The target was 14 kDa phosphohistidine phosphatase, from Eumetazoa.

Target sequence: MCTQTKAAALMANIPLADIDPSGVFKYVLIRVHSKETDDDAEVDIVRGYGWAEYHADIYDKVSEELERSGDLDCECIGGGRIKHDAQAKKIHVYGYSMGFGRANHAVSTEKLKARYPDYEVTWDNEGY

Starting nanobody (VHH) binder, numbered sequentially along the chain: QVQLVETGGGLVQTGGSLRLSCKASGRTYRIAGMGWFRQAPGKERDFVAKIIFIFGITTYADSVKGRFTISRDNASNMVYLLMNNLKPEDTAVYYCAAQGEKEELSDDEDSFDYWGQGTQVTVSS

Computed backbone of the complex, before any changes:
Amino acid sequence: MCTQTKAAALMANIPLADIDPSGVFKYVLIRVHSKETDDDAEVDIVRGYGWAEYHADIYDKVSEELERSGDLDCECIGGGRIKHDAQAKKIHVYGYSMGFGRANHAVSTEKLKARYPDYEVTWDNEGY
Amino acid sequence: QVQLVETGGGLVQTGGSLRLSCKASGRTYRIAGMGWFRQAPGKERDFVAKIIFIFGITTYADSVKGRFTISRDNASNMVYLLMNNLKPEDTAVYYCAAQGEKEELSDDEDSFDYWGQGTQVTVSS
Repeated sequence: MCTQTKAAALMANIPLADIDPSGVFKYVLIRVHSKETDDDAEVDIVRGYGWAEYHADIYDKVSEELERSGDLDCECIGGGRIKHDAQAKKIHVYGYSMGFGRANHAVSTEKLKARYPDYEVTWDNEGY
Repeated sequence: QVQLVETGGGLVQTGGSLRLSCKASGRTYRIAGMGWFRQAPGKERDFVAKIIFIFGITTYADSVKGRFTISRDNASNMVYLLMNNLKPEDTAVYYCAAQGEKEELSDDEDSFDYWGQGTQVTVSS
């Protein structure tokens, strides 16, 4: 009785959003999908960190970690910036990546709202 | 890792035209812009032209404005330099170069992180 692929099981343990606890930093939206041709499992995840000089630095680190098992493939489907004001409980998603283009910030916001249900999470397509 | 390979160099007469191509491979998502430099014998490597990918913004050295056109094919990771009305002083080794994302993208050689091996362009009198 097989009710779940290995890729789907791995994806269930991947946080939909993981970002620095405060500050203004670059973020990427990453599509994670199964390497198996007949497995349509996929999930989009948000990752943003102040240590990153480039959007690609975040993508390289996260994709390398997720692809290590050999069961998952990643692609970056855009980037931007996040302002995380933990004291005010506000997150703002905006901007774009010069290399990856603008993420669909509405999608990113949905992931962040789920992670921070008591926050005001907003977005726009302005700035860098 | 990003690799850049130039093609299209050669010998052309004054007033002629030539198109250089540069193919990027590897982690091409790290590239924010690509361009061309050139180096004549005994001289420093000089900026020629570049294109910034996200908005298609092009920049040219004054010496080539109106004669050279840089363009990009997103689907193939190719950048082209169309060189019209060539002059003997355009004779040089032409290098494809790529720069990563930064707050400011300058035309200085030091701003470019990846380099091709170069292709010779010779313009005869």

All structures and effects on binding described here were computed predictions, not measurements.

The first mutant, made with the starting nanobody as the working design, carried K102->R in CDR3, where the lysine only grazed target Y54, M98 and Y128. It was predicted to bind about as well as the working design, and the edit was not kept. The arginine could not be placed reliably, but swapping one long cationic side chain for another at the edge of the interface probably altered little.

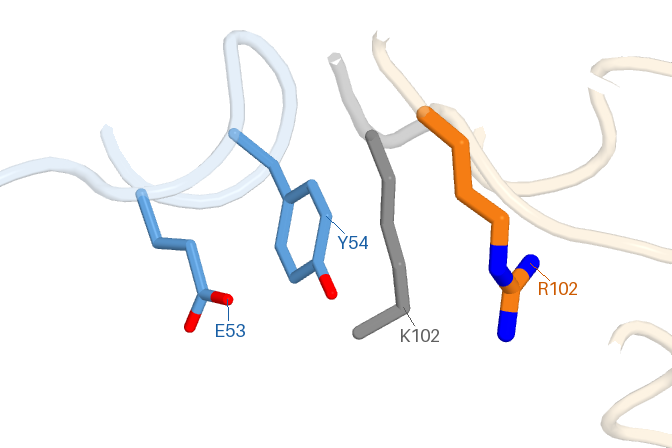
Binder edit K102->R near target E53 and Y54, with the old side chain in gray, the new one in orange and target residues in blue. The close-ups each come from a single predicted structure, whose polar contacts are dashed; the description keeps to bonds found in a majority of the models.

The next mutant combined A32->L + F55->M + E101->Q, one edit in each CDR. Binder A32 had rested against target M98, and binder F55 against target Y96. Binder E101 had formed a salt bridge with target K26, hydrogen-bonded to target H55 and Y128, and lain against target Y54, H55 and M98. The combination underperformed in silico and was dropped. Its modelled geometry was uncertain, and crowding by leucine, loss of the aromatic ring and loss of the charge could each have contributed.

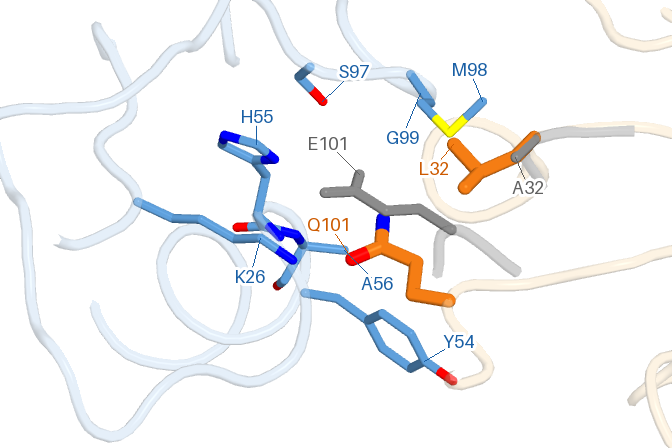
Binder edits E101->Q and A32->L, with the mutant laid onto the earlier design's pose, beside target K26, Y54, H55, A56 and M98.

Y29->I replaced a CDR1 tyrosine that touched target A56, Y59, D60 and F100 and hydrogen-bonded to that aspartate. This mutant was a poorer predicted binder than the working design. No dependable contacts emerged for isoleucine, which has no hydroxyl and was probably too short to cover the same partly aromatic patch.

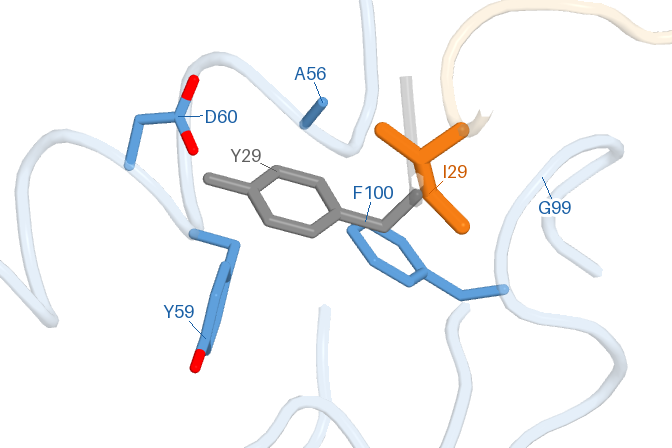
Binder edit Y29->I among target A56, Y59, D60, G99 and F100.

At the neighbouring binder position, R30->Q exchanged an arginine that lay over target A56 and formed salt bridges with target D57 and D60. The mutant was predicted to bind worse and was set aside. Although its placement was unresolved, a neutral amide plausibly offered this acidic helix neither charge pairing nor a broad surface to make up for it.

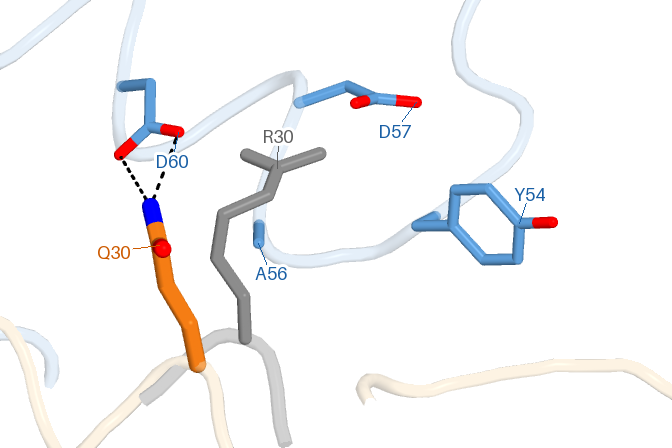
Binder edit R30->Q beside target Y54, A56, D57 and D60.

E101->T altered the CDR3 glutamate that paired with target K26, hydrogen-bonded to target H55 and Y128, and touched target Y54 and M98. In silico, it underperformed the working design. The model gave no trustworthy arrangement, but a short, uncharged threonine was unlikely to reach the same polar partners.

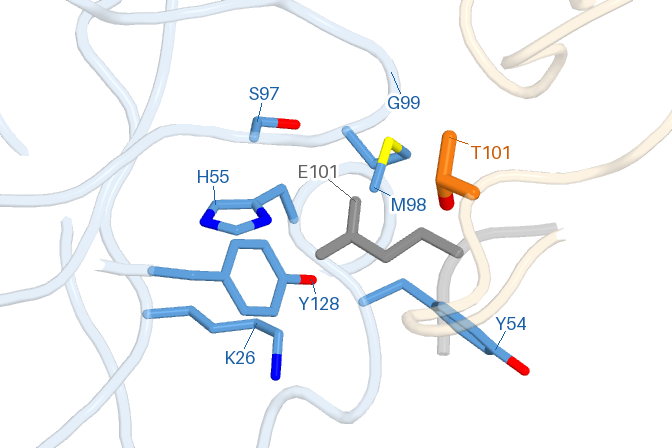
Binder edit E101->T with target K26, Y54, H55, M98 and Y128 around it.

E101->N put an amide in place of the same glutamate, with its polar links to target K26, H55 and Y128. The result was a poorer predicted binder, so glutamate stayed. The asparagine contacts could not be assigned. Together with the threonine result, this suggested that polarity was not enough, and that the site favored the length of glutamate, its charge or both.

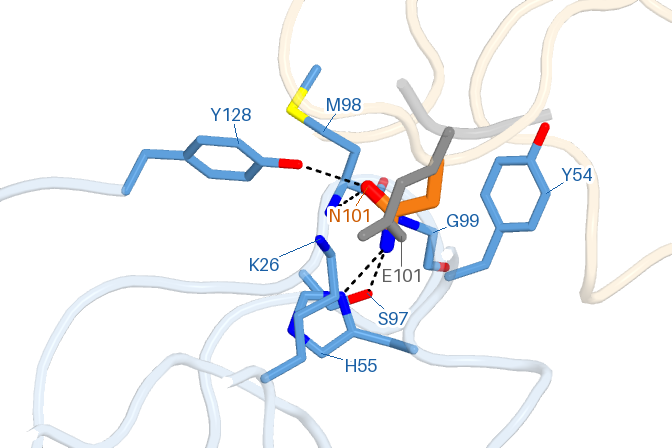
Binder edit E101->N amid target K26, Y54, H55, M98 and Y128.

F112->Y added a hydroxyl to a CDR3 residue that had no persistent contact with the target. Predicted binding was essentially unchanged, and the working design kept its phenylalanine. The mutant's binding geometry remained uncertain, though a conservative edit away from the interface would be expected to matter little.

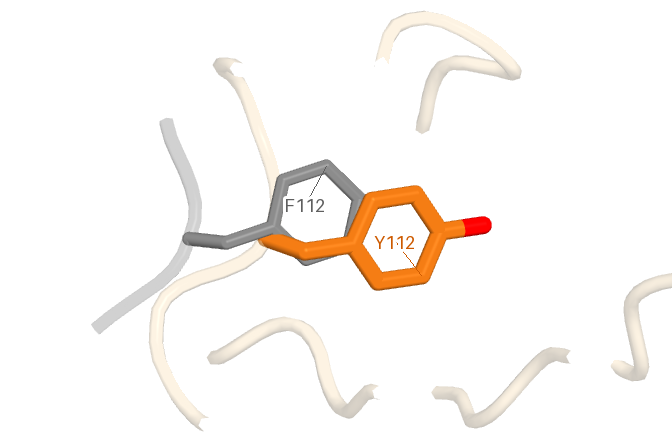
Binder edit F112->Y, with no target residue near enough to be drawn.

I52->T placed a smaller, polar side chain at a CDR2 position that likewise made no lasting target contact. This mutant was predicted to bind worse and was discarded. It yielded no reliable pose, and the contacts did not explain the loss. One possibility was that isoleucine supported the loop presenting binder I54 and F55 to target Y96.

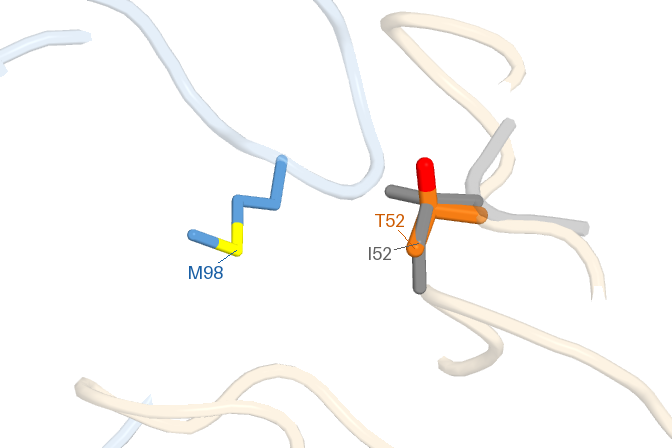
Binder edit I52->T near target M98.

R30->Y + K102->R + S111->E changed CDR1 and CDR3 together. Binder R30 had touched target A56 and paired with target D57 and D60, binder K102 had brushed target Y54, M98 and Y128, and binder S111 had no regular partner on the target. This mutant was a far better predicted binder and became the working design.

The new binder Y30 lay along target A56, D57 and D60 and hydrogen-bonded to target D57. Binder R102 only skimmed target M98 and Y128, and binder E111 made no stable contact. Elsewhere, binder R27 gained packing against target D60 and binder E103 against target Y128, while binder Y29 lost its contact with target A56. The tyrosine seemed the likeliest contributor, since its ring could cover the helix and K102->R alone had been neutral, but this mutant could not separate the edits.

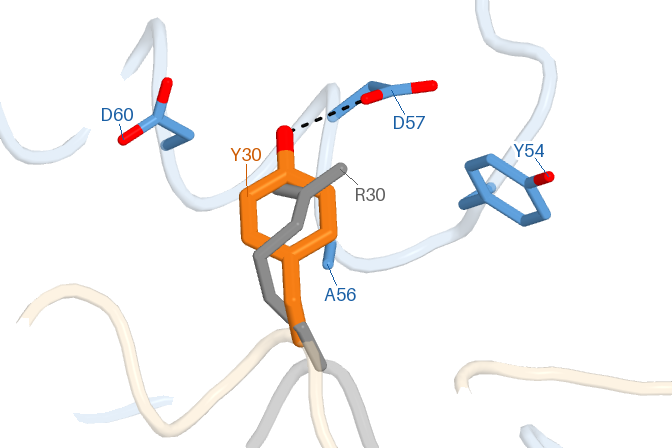
Binder edit R30->Y alongside target Y54, A56, D57 and D60.

Y29->N replaced the binder tyrosine that now sat against target Y59, D60 and F100 and still hydrogen-bonded to the aspartate. The mutant underperformed the new working design in silico and was not retained. Asparagine touched only target F100. Binder R27 and Y30 also stopped packing against target D60, and binder E101 lost its hydrogen bond to target Y128. The large ring therefore appeared to fill a space that smaller residues could not, and perhaps helped to seat its neighbours.

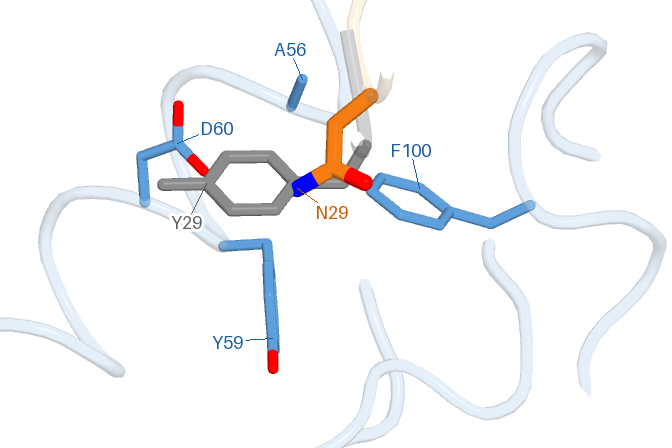
Binder edit Y29->N among target A56, Y59, D60 and F100.

Y30->R + R102->K + E103->D restored two starting residues and shortened a CDR3 acid. Binder Y30 had covered target A56, D57 and D60, with a hydrogen bond to target D57, and binder R102 had lightly touched target M98 and Y128. Binder E103 had paired with target R81 and leaned on target Y128. The mutant was predicted to bind far worse, and none of its edits was kept. No clear binding arrangement was obtained. Removal of the tyrosine was a plausible cause, although the shorter reach of aspartate may also have mattered.

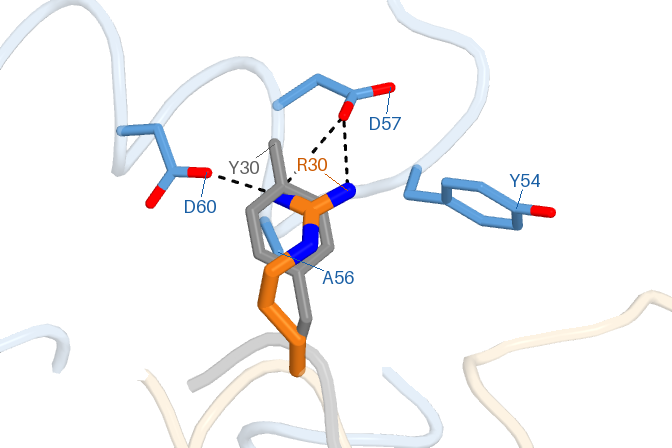
Binder edit Y30->R next to target Y54, A56, D57 and D60.

R27->P + Y29->G + A32->E fell entirely within CDR1. Binder R27 had formed a salt bridge with target D60, binder Y29 had engaged target Y59, D60 and F100, and binder A32 had touched target M98. This was a far poorer predicted binder than the working design, and its contacts could not be established. Proline and glycine removed interacting side chains and may have reshaped the loop, while glutamate would have put a charge beside a nonpolar methionine. No single edit could be blamed.

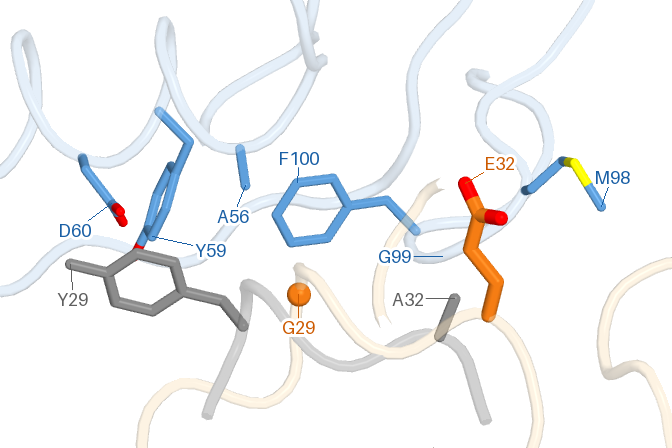
Binder edits Y29->G and A32->E with target A56, Y59, D60, M98, G99 and F100.

Y30->F removed only the hydroxyl from the binder tyrosine that lay on target A56, D57 and D60 and hydrogen-bonded to target D57. It underperformed in silico by a wide margin, so tyrosine remained. The phenylalanine could not be positioned with confidence, but the comparison pointed to the hydroxyl, presumably as a donor to the aspartate. Since polar glutamine had also fared poorly here, the acidic helix seemed to favor a ring and a hydrogen-bond donor in the same side chain.

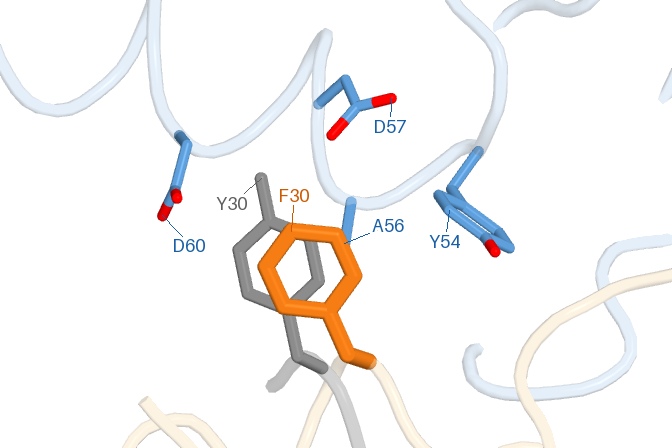
Binder edit Y30->F facing target Y54, A56, D57 and D60.

E101->T was then made in the current working design. There the glutamate paired with target K26, touched target Y54, H55 and M98, and hydrogen-bonded to target Y128 and H55, including the histidine's backbone. The mutant was predicted to bind far worse and was rejected. Its pose was again uncertain. Losses in both backgrounds supported the inference that threonine could not stand in for a long carboxylate side chain among these donors.

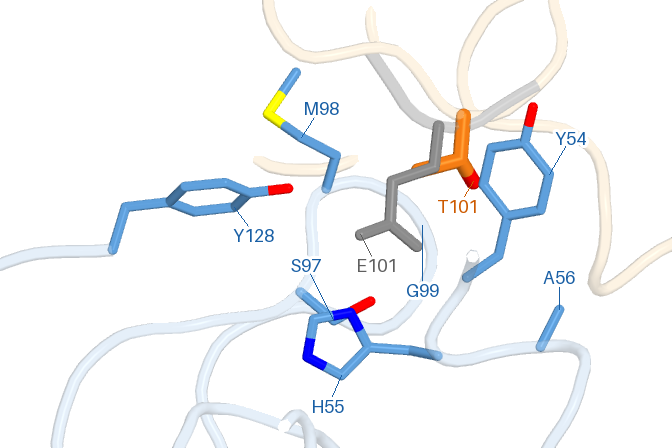
Binder edit E101->T near target Y54, H55, A56, M98 and Y128.

G100->L introduced a side chain at a CDR3 glycine that had no consistent target contact. This mutant outperformed the working design in silico and replaced it. The leucine settled against target Y54, while the salt bridge between binder E103 and target R81 disappeared. New nonpolar contact with the aromatic ring probably outweighed the lost ion pair, and replacing glycine may also have steadied the loop next to binder E101.

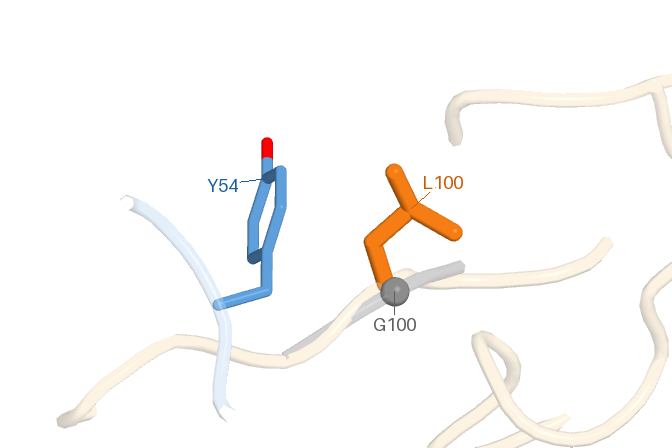
Binder edit G100->L beside target Y54.

Further along CDR3, S106->G removed the side chain of a serine with no sustained contact to the target. The mutant was a better predicted binder and was carried forward as the working design. Glycine did not engage the target either, so the contacts left the gain unexplained. Its greater backbone freedom might have eased the loop conformation beside binder L105, which touched target M98.

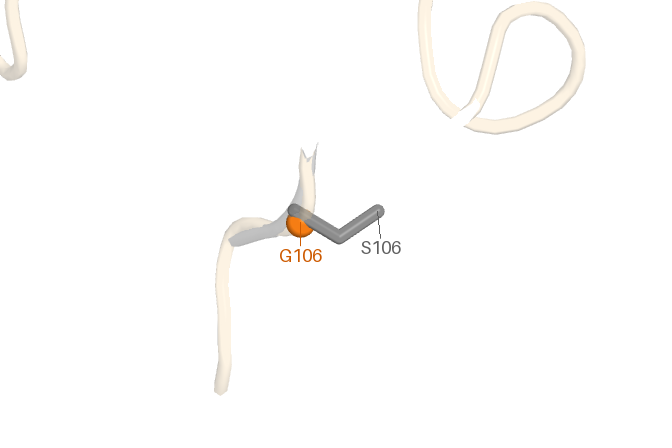
Binder edit S106->G, with no target residue close enough to appear.

F55->A truncated the CDR2 phenylalanine that by now rested on both target Y96 and M98. Compared with the working design, it was predicted to bind worse, and phenylalanine was retained. Alanine made no lasting contact, although binder I54 gained one with target G99. That addition apparently did not compensate for uncovering the aromatic and methionine side chains.

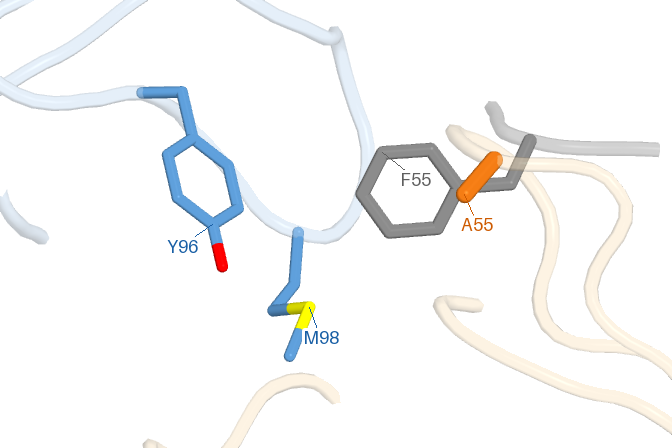
Binder edit F55->A opposite target Y96 and M98.

M34->S put a small polar residue at a CDR1 position that did not regularly touch the target. The mutant performed about the same in silico, and the working design was left as it was. Serine also stayed out of steady contact, suggesting that this position contributed little to the modelled interface.

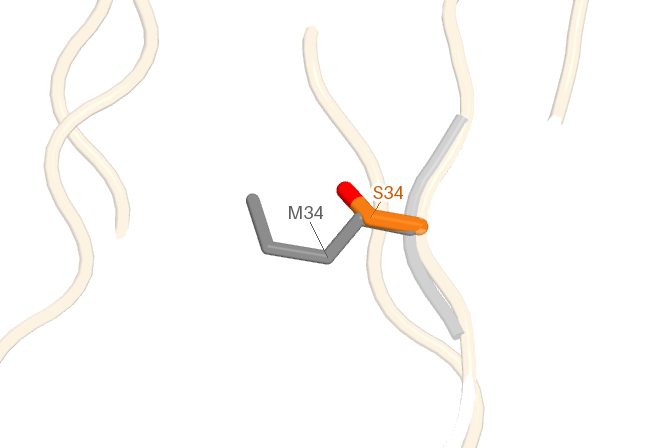
Binder edit M34->S, with no target residue within drawing distance.

The best design overall carried R30->Y + G100->L + K102->R + S106->G + S111->E. It was a far better predicted binder than the starting nanobody, and its interface was modelled with confidence.

Final binder sequence: QVQLVETGGGLVQTGGSLRLSCKASGRTYYIAGMGWFRQAPGKERDFVAKIIFIFGITTYADSVKGRFTISRDNASNMVYLLMNNLKPEDTAVYYCAAQLEREELGDDEDEFDYWGQGTQVTVSS

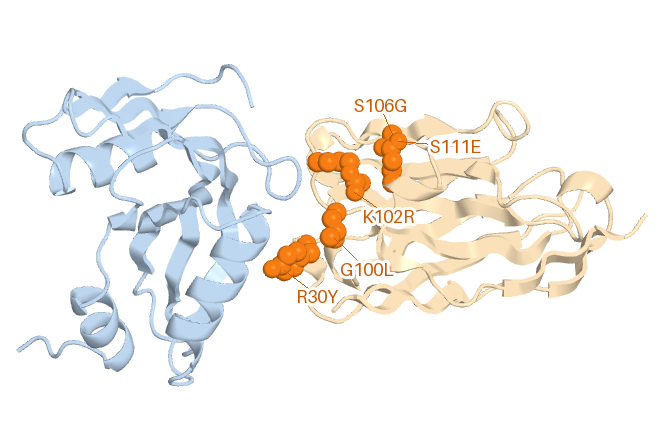
The whole final complex, with the target in pale blue, the binder in pale orange and the side chains that differ from the start as orange spheres.

Taken together, the predictions favored a binder that met the acidic target helix with aromatic hydrogen-bond donors. Binder Y29 bonded to target D60 and packed against target Y59 and F100, binder Y30 bonded to target D57, and binder R27 added a salt bridge to target D60. In CDR3 they favored glutamate at position 101, whose hydrogen bonds to target H55 and Y128 persisted in the final model although its salt bridge to target K26 did not. Nonpolar side chains suited the target loops, with binder L100 on target Y54 and binder I54 and F55 on target Y96 and M98. Binder A32 and L105 also touched that methionine, though neither they nor binder R27 and I54 were tested individually.

Away from direct contact, the predictions preferred isoleucine at binder position 52 and glycine at 106, while binder R102 and E111 showed no benefit of their own. The changes they disfavored in the binder were shrinking Y29 or F55, removing the hydroxyl of Y30, and replacing E101 with a shorter, neutral residue.